Reading the interface between a minibinder and a TetR family domain

The binder covered a largely helical surface of the target, where tryptophans and other nonpolar side chains lay alongside charged and polar ones. The target was a TetR family transcriptional regulator C-terminal domain-containing protein from Enterobacteriaceae. All structures and effects on binding described here came from computational prediction, and none was measured at the bench.

Target sequence: NPGRFKVLQNILESWQALVAACLSDALSSGEISSNMNNTQLAAIFWSGWEGAVMRSKLYCSTEPVYDFWSYFKTSVRYQSSQEATTDQ

Starting minibinder, 93 residues: QESLGFLKKLVEAVLLYLQANVQILFSGLSDETADKVVDKVSKFMKTFIREWDEAEDDEDKEKVADKYVRKIIKIIVLIGLGGEEFEEEIEED

Backbone model:
């Protein structure tokens, strides 16, 4: 049991690091908000993805994960725009 | 130049995640079925990169990313339903 949990932890940390690297590049290009922590966004991505996968398996449907994908990509882009306008 | 580079990298990350973790994500798969999943994901990686590079504008690139996300999800759902249904889908593709 402890060894299995450690393997799962390492896998999750590796994938979060990949997503965090992708988000770091997007921050450098100005695609995402400076108020967002890349580590937090990466954790949100995988938590949301895995939760949506569970629903997709339960409902035999691609839509829960596809809806999450659509929300995540839009959210990180509009977060930058909305933050600029709401500061006024 | 590539305003959607993070979408490309996210799709690649999910493909790599699925490819690397087939046996962990779907316990009880035969070695033959797991190999078929890995082969299918490897094919998607190659065709995704080609279609992404061939897309001429950001709108078409985003459509390519969306298309491959749905292909990835379909694999995950079909494996979850059982290997028999997955094998039929692979052979049709």
């Amino acid at each position: 049991n402890p060894g299995r949990f450690k393997v799962l932890q390492n896998i999750l940390e590796s994938w979060q690091a990949l997503v965090a690297a992708c988000l770091s590049d997007a921050l450098s290009s100005g695609e995402i908000s400076s108020n967002m922590n890349n580590t937090q966004l990466a954790a949100i991505f995988w938590s949301g993805w895995e939760g949506a996968v569970m629903r997709s398996k339960l409902y035999c449907s691609t839509e829960p994960v596809y809806d999450f994908w659509s929300y995540f990509k839009t959210s990180v882009r509009y977060q930058s725009s909305q933050e600029a306008t709401t500061d006024q | 130049q590539e305003s959607l580079g993070f979408l490309k990298k996210l799709v690649e990350a999910v493909l790599l995640y699925l490819q690397a973790n087939v046996q962990i994500l779907f316990s009880g798969l035969s070695d033959e079925t797991a190999d078929k999943v890995v082969d299918k994901v490897s094919k998607f990686m190659k065709t995704f990169i080609r279609e992404w590079d061939e897309a001429e504008d950001d709108e078409d690139k985003e459509k390519v990313a969306d298309k491959y996300v749905r292909k990835i999800i379909k694999i995950i759902v079909l494996i979850g339903l059982g290997g028999e249904e997955f094998e039929e889908e692979i052979e049709e593709d």

The binder met this surface mainly through its first and third helices. Each mutant was made from the running best, initially the starting design, and compared with it.

The first mutant carried Ile24Trp in binder helix 1, where isoleucine had rested against target Leu8. Predicted binding was about the same, and the replacement was not kept. Tryptophan reached target Arg4, Val7, Leu8 and Ile11, so touching more of the target did not by itself improve the design.

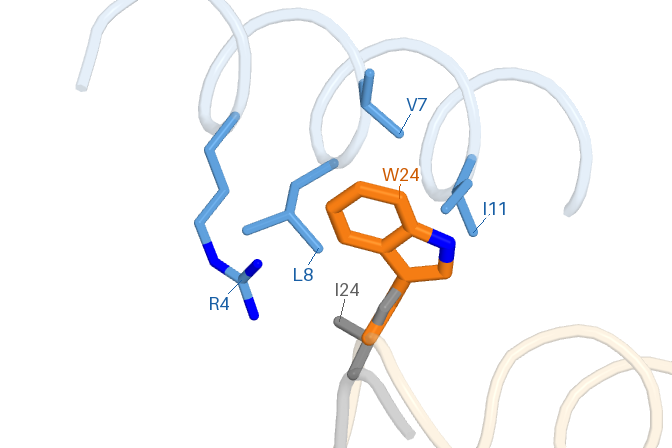
Binder Ile24Trp, with the old side chain in gray, the new one in orange, and target Arg4, Val7, Leu8 and Ile11 in blue. Each close-up shows one of several predicted models, with close polar atoms joined by dashes; only those that persist from model to model count as bonds in the text.

Arg70Ala and Ile73Arg came together in binder helix 3. Binder Arg70 had formed a salt bridge with target Glu63, hydrogen-bonded to Thr62 and leaned on Tyr66, while binder Ile73 had covered target Thr62, Val65 and Tyr66. The calculation disfavored the pair. No reliable placement emerged, but losing the salt bridge or putting a charge into a packed site could have been responsible.

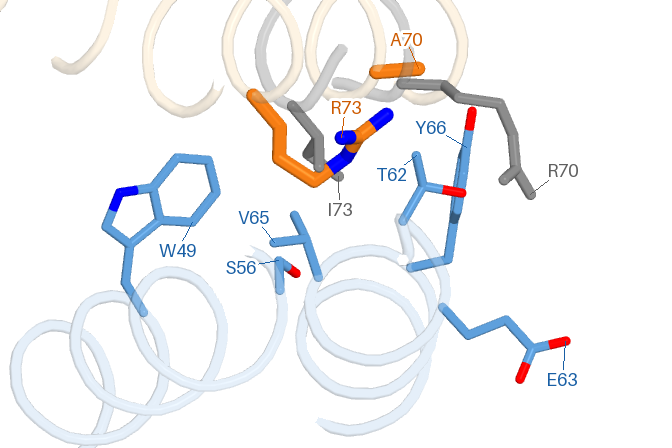
Binder Ile73Arg and Arg70Ala near target Thr62, Glu63, Val65 and Tyr66.

The next mutant combined Leu7Asp and Asn21Met. Binder Leu7 had lain against target Trp69 and Lys73, and binder Asn21 had grazed target Ile11 and Trp15. This mutant was predicted to weaken binding and was dropped. Its position on the target was uncertain. Burying aspartate against an aromatic ring was one plausible cost, since a carboxylate gives up its surrounding water reluctantly.

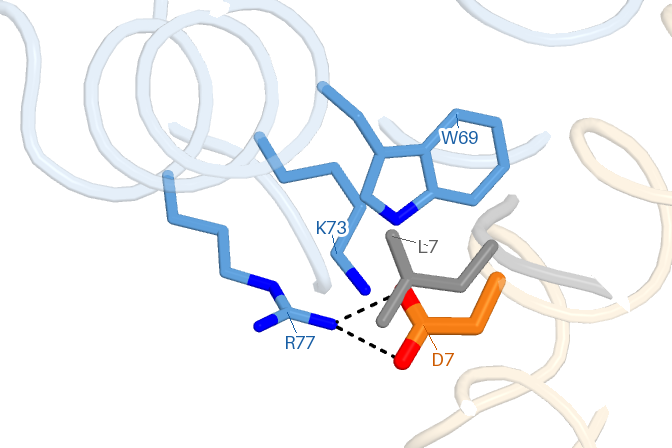
Binder Leu7Asp beside target Trp69, Lys73 and Arg77.

Asn21His changed only that asparagine at the fringe of target Ile11 and Trp15. It was expected to enhance affinity and became the running best. Histidine packed against both target residues and hydrogen-bonded to Trp15. Its flat, polar ring may have fitted this patch better than the smaller amide, although the hydrogen bond need not have been the cause.

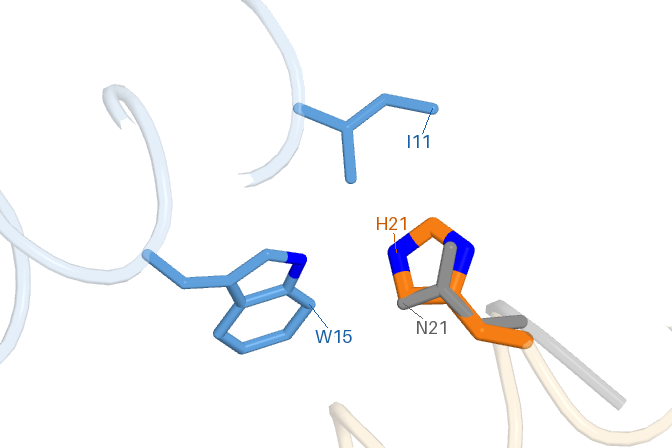
Binder Asn21His with target Ile11 and Trp15.

In binder helix 3, Ile72Leu replaced a side chain that had only brushed target Trp49. The calculation favored it, and it was carried forward. Leucine settled against the tryptophan. Moving the side-chain branch away from the backbone may have eased packing in this particular design, without making leucine generally superior there.

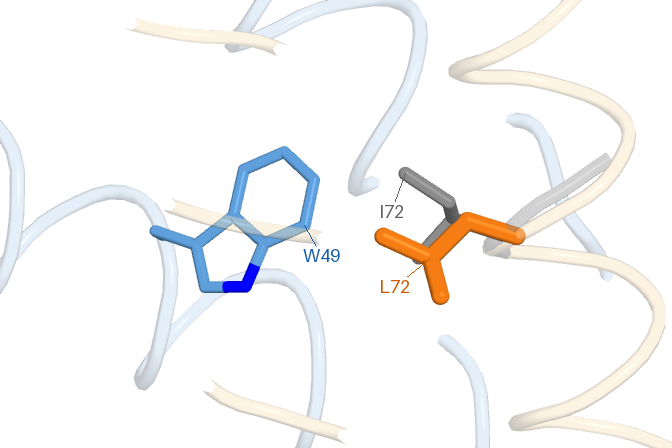
Binder Ile72Leu next to target Trp49.

Ser3Ile, Leu4Phe, Glu62Asn and Val69Asn were then combined. Binder Ser3 had skimmed target Glu31, to which binder Leu4 made a backbone hydrogen bond. Binder Glu62 had formed salt bridges with target Lys73 and Arg77, and binder Val69 had touched target Trp49 and Trp69. Binding was predicted to weaken greatly, and no dependable complex was obtained. Lost charge pairing and a polar amide between tryptophans were both possible causes.

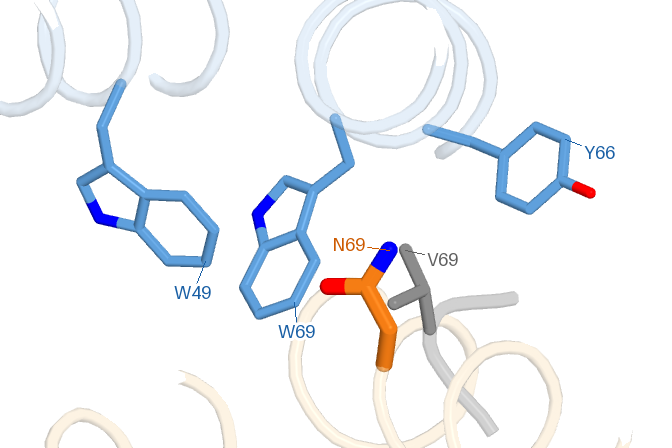
Binder Val69Asn among target Trp49, Tyr66 and Trp69.

Phe6Tyr was paired with Lys74Arg. Binder Phe6 had nestled among target Ala26, Glu31, Ile32, Val76 and Arg77, whereas binder Lys74 had hardly reached target Thr62. Binding was predicted to strengthen greatly, and both replacements entered the running best. Tyrosine packed against target Ile32, Lys73 and Val76, hydrogen-bonded to Arg77 and the Lys73 backbone, and used its own backbone to bond to target Glu31. The new arginine remained peripheral. An aromatic ring bearing a hydroxyl plausibly suited this partly polar site, though neither replacement was tested alone.

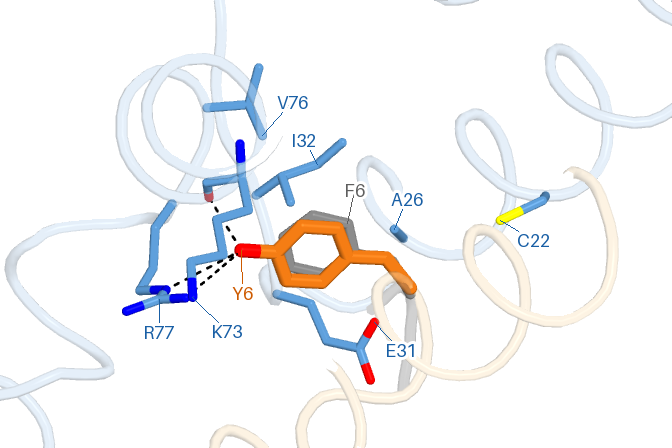
Binder Phe6Tyr with target Ala26, Glu31, Ile32, Lys73, Val76 and Arg77.

Another mutant carried Leu7Tyr, Tyr17Leu, His21Met and Ile73Ser. Binder Tyr17 had touched target Trp15 and Trp46 and hydrogen-bonded to Glu50, while binder Leu7, His21 and Ile73 held the contacts already described. The calculation strongly disfavored this set. The binder shifted, and although its Tyr7 gained a hydrogen bond to target Arg77, its Leu17 kept only target Trp15, its Met21 merely grazed target Leu12, and its Ser73 lost target Tyr66. Binder Tyr6 also lost hydrogen bonds, suggesting a disturbance along the whole first helix.

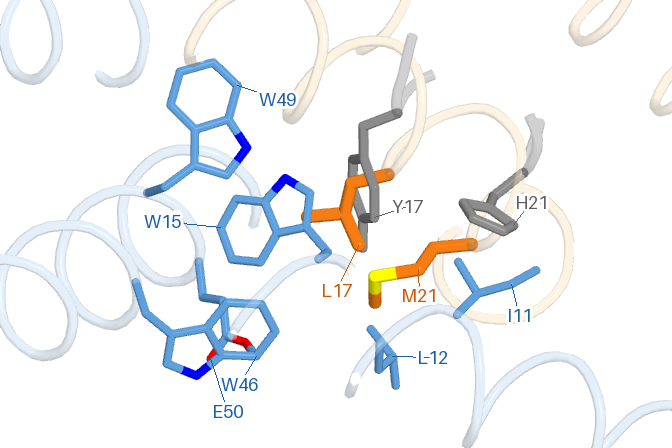
Binder Tyr17Leu and His21Met near target Ile11, Leu12, Trp15, Trp46 and Glu50.

Tyr6Asp and Val11Trp altered the binder tyrosine bonded to target Glu31, Lys73 and Arg77 and the valine resting on target Trp69. The pair was expected to reduce affinity sharply. The binder could not be placed with confidence. Aspartate may have been repelled by target Glu31 while leaving the ring's space empty, and tryptophan may have crowded its site.

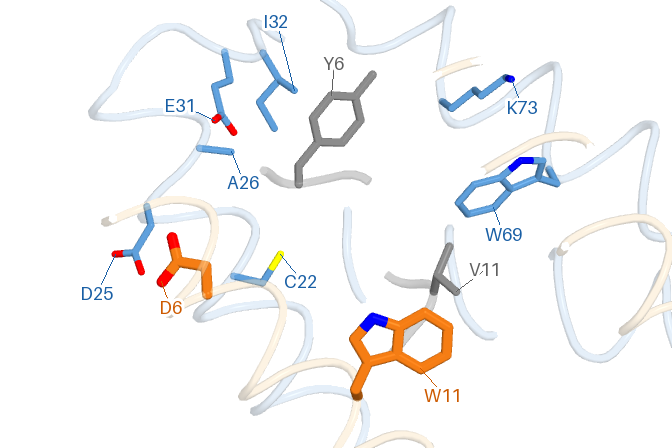
Binder Tyr6Asp and Val11Trp, laid onto the earlier design's pose, with target Asp25, Glu31, Ile32, Trp69 and Lys73.

Lys9Arg, Ala13Ile, Ile73Ala and Leu81Gln followed. Binder Lys9 had touched target Cys22 and paired with Asp25, and binder Ala13 had scarcely reached target Trp15, Leu18, Val19 and Trp46. Binder Ile73 still covered target Thr62, Val65 and Tyr66, and binder Leu81 lay on target Cys60. Favored by the calculation, this mutant became the running best.

Binder Ile13 now packed against the residues that alanine had only approached, and binder Arg9 preserved the salt bridge. Binder Ala73 gave up target Tyr66, and binder Gln81 made only faint contact. Filling the nonpolar space at binder position 13 seemed the likeliest benefit, but the contributions could not be separated.

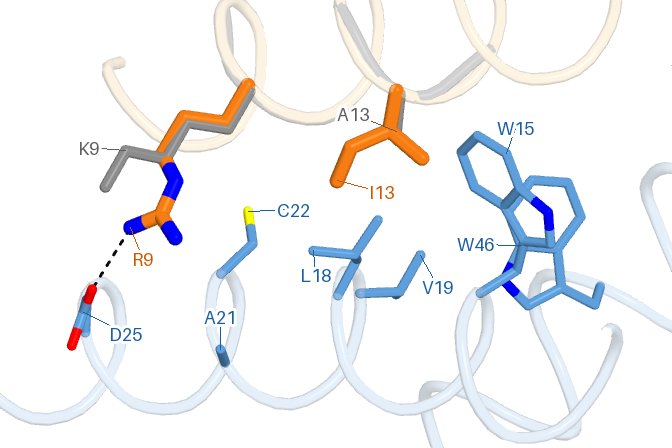
Binder Ala13Ile and Lys9Arg with target Trp15, Leu18, Val19, Cys22, Asp25 and Trp46.

Leu16Asn changed a binder residue lying on target Trp15, and its companion Glu54Ala changed one in helix 2 with no lasting target contact. Expected affinity hardly moved, so neither was kept. Asparagine still met the tryptophan and alanine stayed out of the interface, suggesting that this contact did not require leucine.

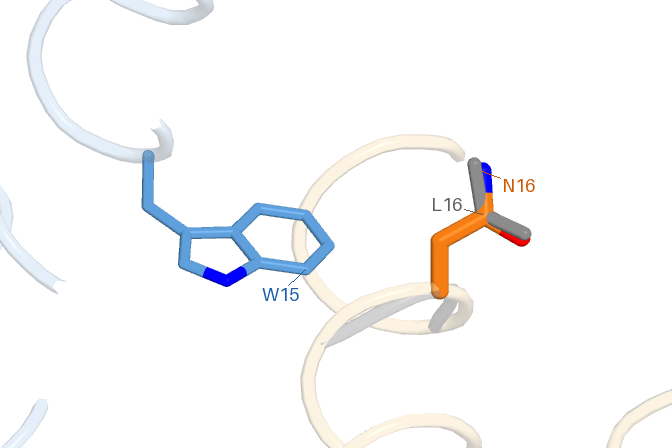
Binder Leu16Asn beside target Trp15.

Glu2Asn, Ser3Ala, Glu62Arg and Asp66His came next. Binder Glu2 and Ser3 had lightly touched target Glu31. Binder Glu62 had paired with target Lys73 and Arg77, while binder Asp66 had paired with target Lys73, hydrogen-bonded to Trp69 and touched Tyr66. The mutant was predicted to weaken binding substantially. Binder Arg62 found no steady partner, binder His66 engaged only target Tyr66, and the binder's Tyr6 and Arg9 lost polar contacts too. Removing acids opposite a basic target patch, and adding a positive charge there, was the probable cost.

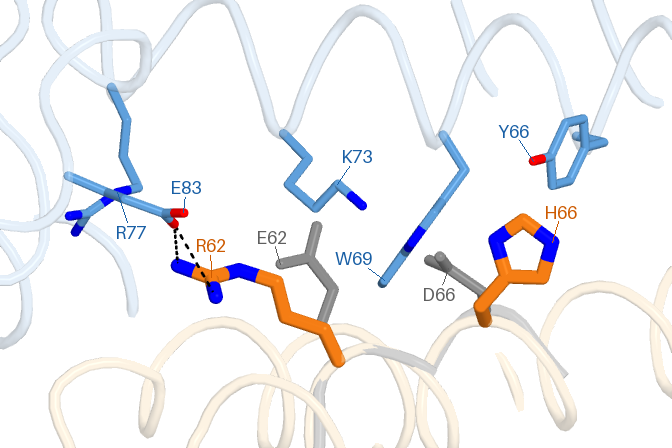
Binder Asp66His and Glu62Arg near target Tyr66, Trp69, Lys73 and Arg77.

Leu7Phe, Leu10Lys, Leu16Gln and Val69Ile all changed nonpolar contacts. Binder Leu10 had sat among target Val19, Cys22, Phe45, Trp69 and Phe72. Binder Leu7 and Val69 had also touched target Trp69, and binder Leu16 had touched target Trp15. The combination was heavily disfavored by the calculation and gave no trustworthy arrangement. Burying lysine in such a hydrophobic site was the leading suspect, although the bulkier phenylalanine and isoleucine might have contributed.

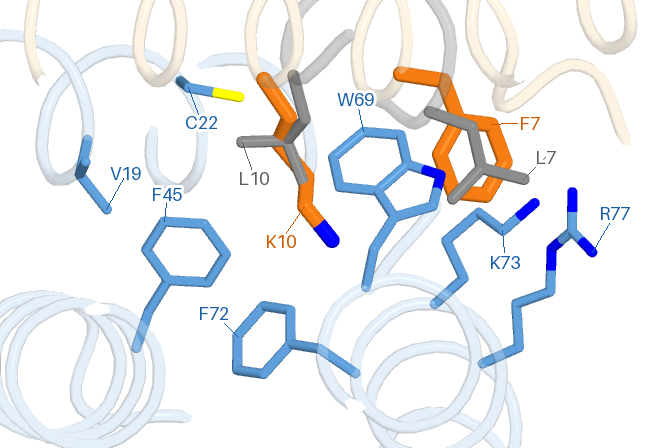
Binder Leu10Lys and Leu7Phe with target Val19, Cys22, Phe45, Trp69, Phe72 and Lys73.

Ala20Asp and Phe26Ser replaced a binder alanine just within reach of target Trp15 and a loop phenylalanine lying on target Lys57. The calculation showed no clear preference, and the running best stood. Aspartate packed against target Trp15, serine made no steady contact, and binder His21 lost its hydrogen bond. Neither that bond nor the phenylalanine contact appeared essential.

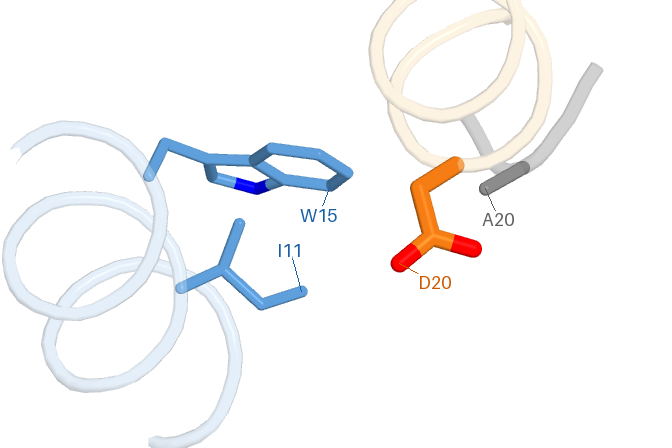
Binder Ala20Asp near target Ile11 and Trp15.

Val14Phe arrived with His21Leu. Binder Val14 had contacted target Phe45 and Trp49, and binder His21 had packed against and bonded to target Trp15. A large reduction in affinity was expected. Phenylalanine additionally reached target Trp15 and Trp69, while leucine touched only target Ile11. Binder Tyr6 lost hydrogen bonds and binder Ile13 lost target Trp46, so the large ring may have displaced its neighbors, though removing histidine could also have mattered.

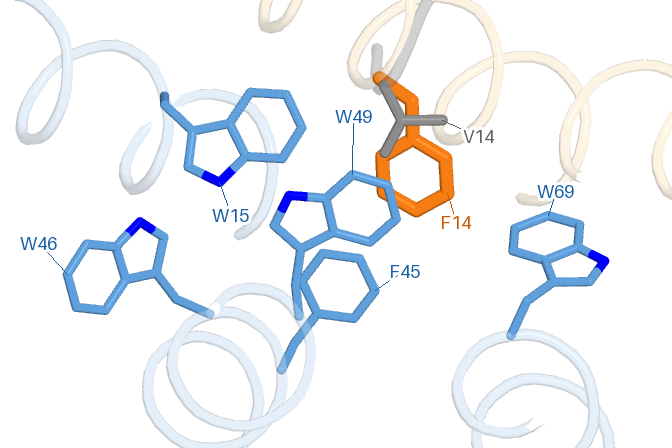
Binder Val14Phe among target Trp15, Phe45, Trp46, Trp49 and Trp69.

Val14Leu, on its own, changed the same valine beside target Phe45 and Trp49. Predicted binding stayed level, and valine was retained. Leucine added contacts with target Trp46 and Trp69. The site apparently had room for a slightly larger aliphatic side chain without rewarding it.

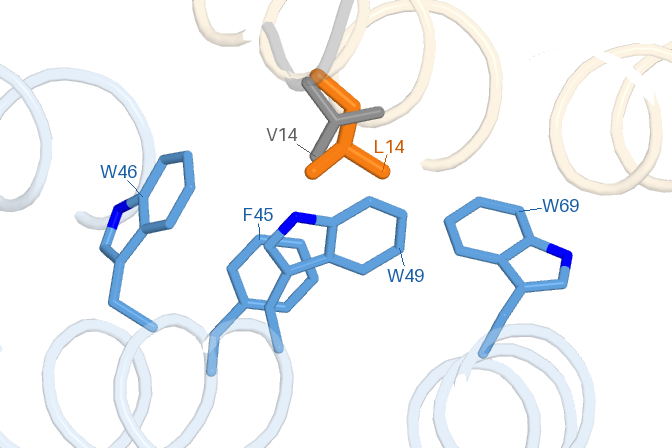
Binder Val14Leu with target Phe45, Trp46, Trp49 and Trp69.

Leu72Ile restored the starting residue where binder leucine had rested on target Trp49. The calculation rated the two designs alike, so leucine stayed. Isoleucine now packed against the tryptophan as well. Leucine's earlier advantage may therefore have depended on the surrounding residues, which had since changed.

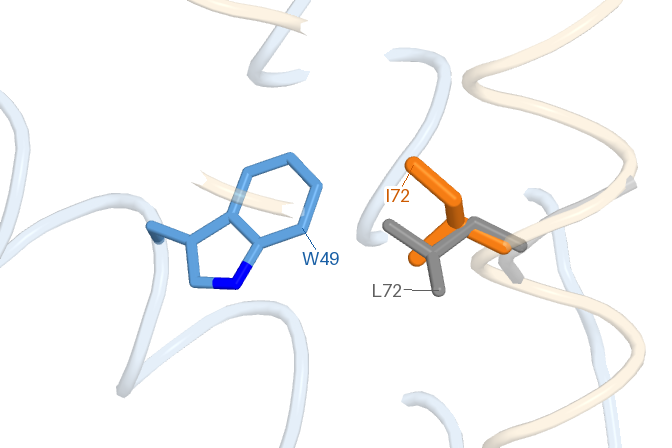
Binder Leu72Ile next to target Trp49.

Tyr17Trp enlarged the binder ring that had touched target Trp15, Trp46 and Glu50 and hydrogen-bonded to the glutamate. Expected affinity was essentially unchanged, and the replacement was not adopted. Tryptophan contacted target Trp15, Trp46, Trp49 and Val53, but the hydrogen bonds from binder positions 17 and 21 disappeared. Broader packing may have offset those losses.

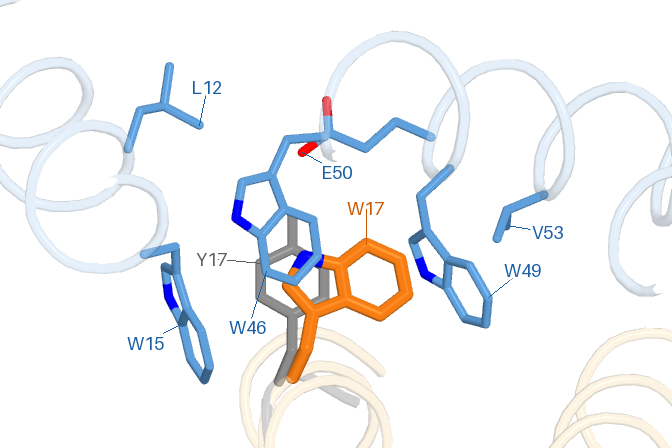
Binder Tyr17Trp among target Trp15, Trp46, Trp49, Glu50 and Val53.

The best design overall carried Phe6Tyr, Lys9Arg, Ala13Ile, Asn21His, Ile72Leu, Ile73Ala, Lys74Arg and Leu81Gln. The calculation strongly favored it over the starting design, and its interface was predicted with confidence.

Final sequence: QESLGYLKRLVEIVLLYLQAHVQILFSGLSDETADKVVDKVSKFMKTFIREWDEAEDDEDKEKVADKYVRKLARIIVLIGQGGEEFEEEIEED

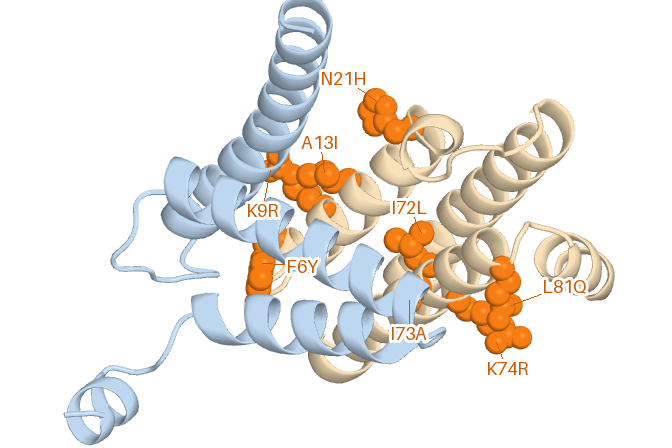
The whole final complex, with the target in pale blue, the binder in pale orange, and side chains that differ from the start as orange spheres.

Against this target, the predictions favored a binder with medium-sized aliphatic side chains facing the tryptophan-rich surface: Leu7, Leu10, Val11, Ile13 and valine or leucine at 14 in helix 1, with Val69 and leucine or isoleucine at 72 in helix 3. They also favored rings at the binder's partly polar contacts, namely tyrosine at 6, tyrosine or tryptophan at 17, and histidine at 21. The preferred designs kept complementary charges, with binder Glu62 and Asp66 facing the target's Lys73 and Arg77 patch, a basic residue at binder position 9 facing target Asp25, and binder Arg70 facing target Glu63.

Binder positions 16, 20, 24 and 26 tolerated some change, and alanine sufficed at 73. The features to avoid, inferred from mutants with several replacements, were charged or polar groups at binder positions 7, 10 and 69, aspartate at 6, arginine at 73, large aromatic rings at 11 and 14, and loss of the acids at 62 and 66.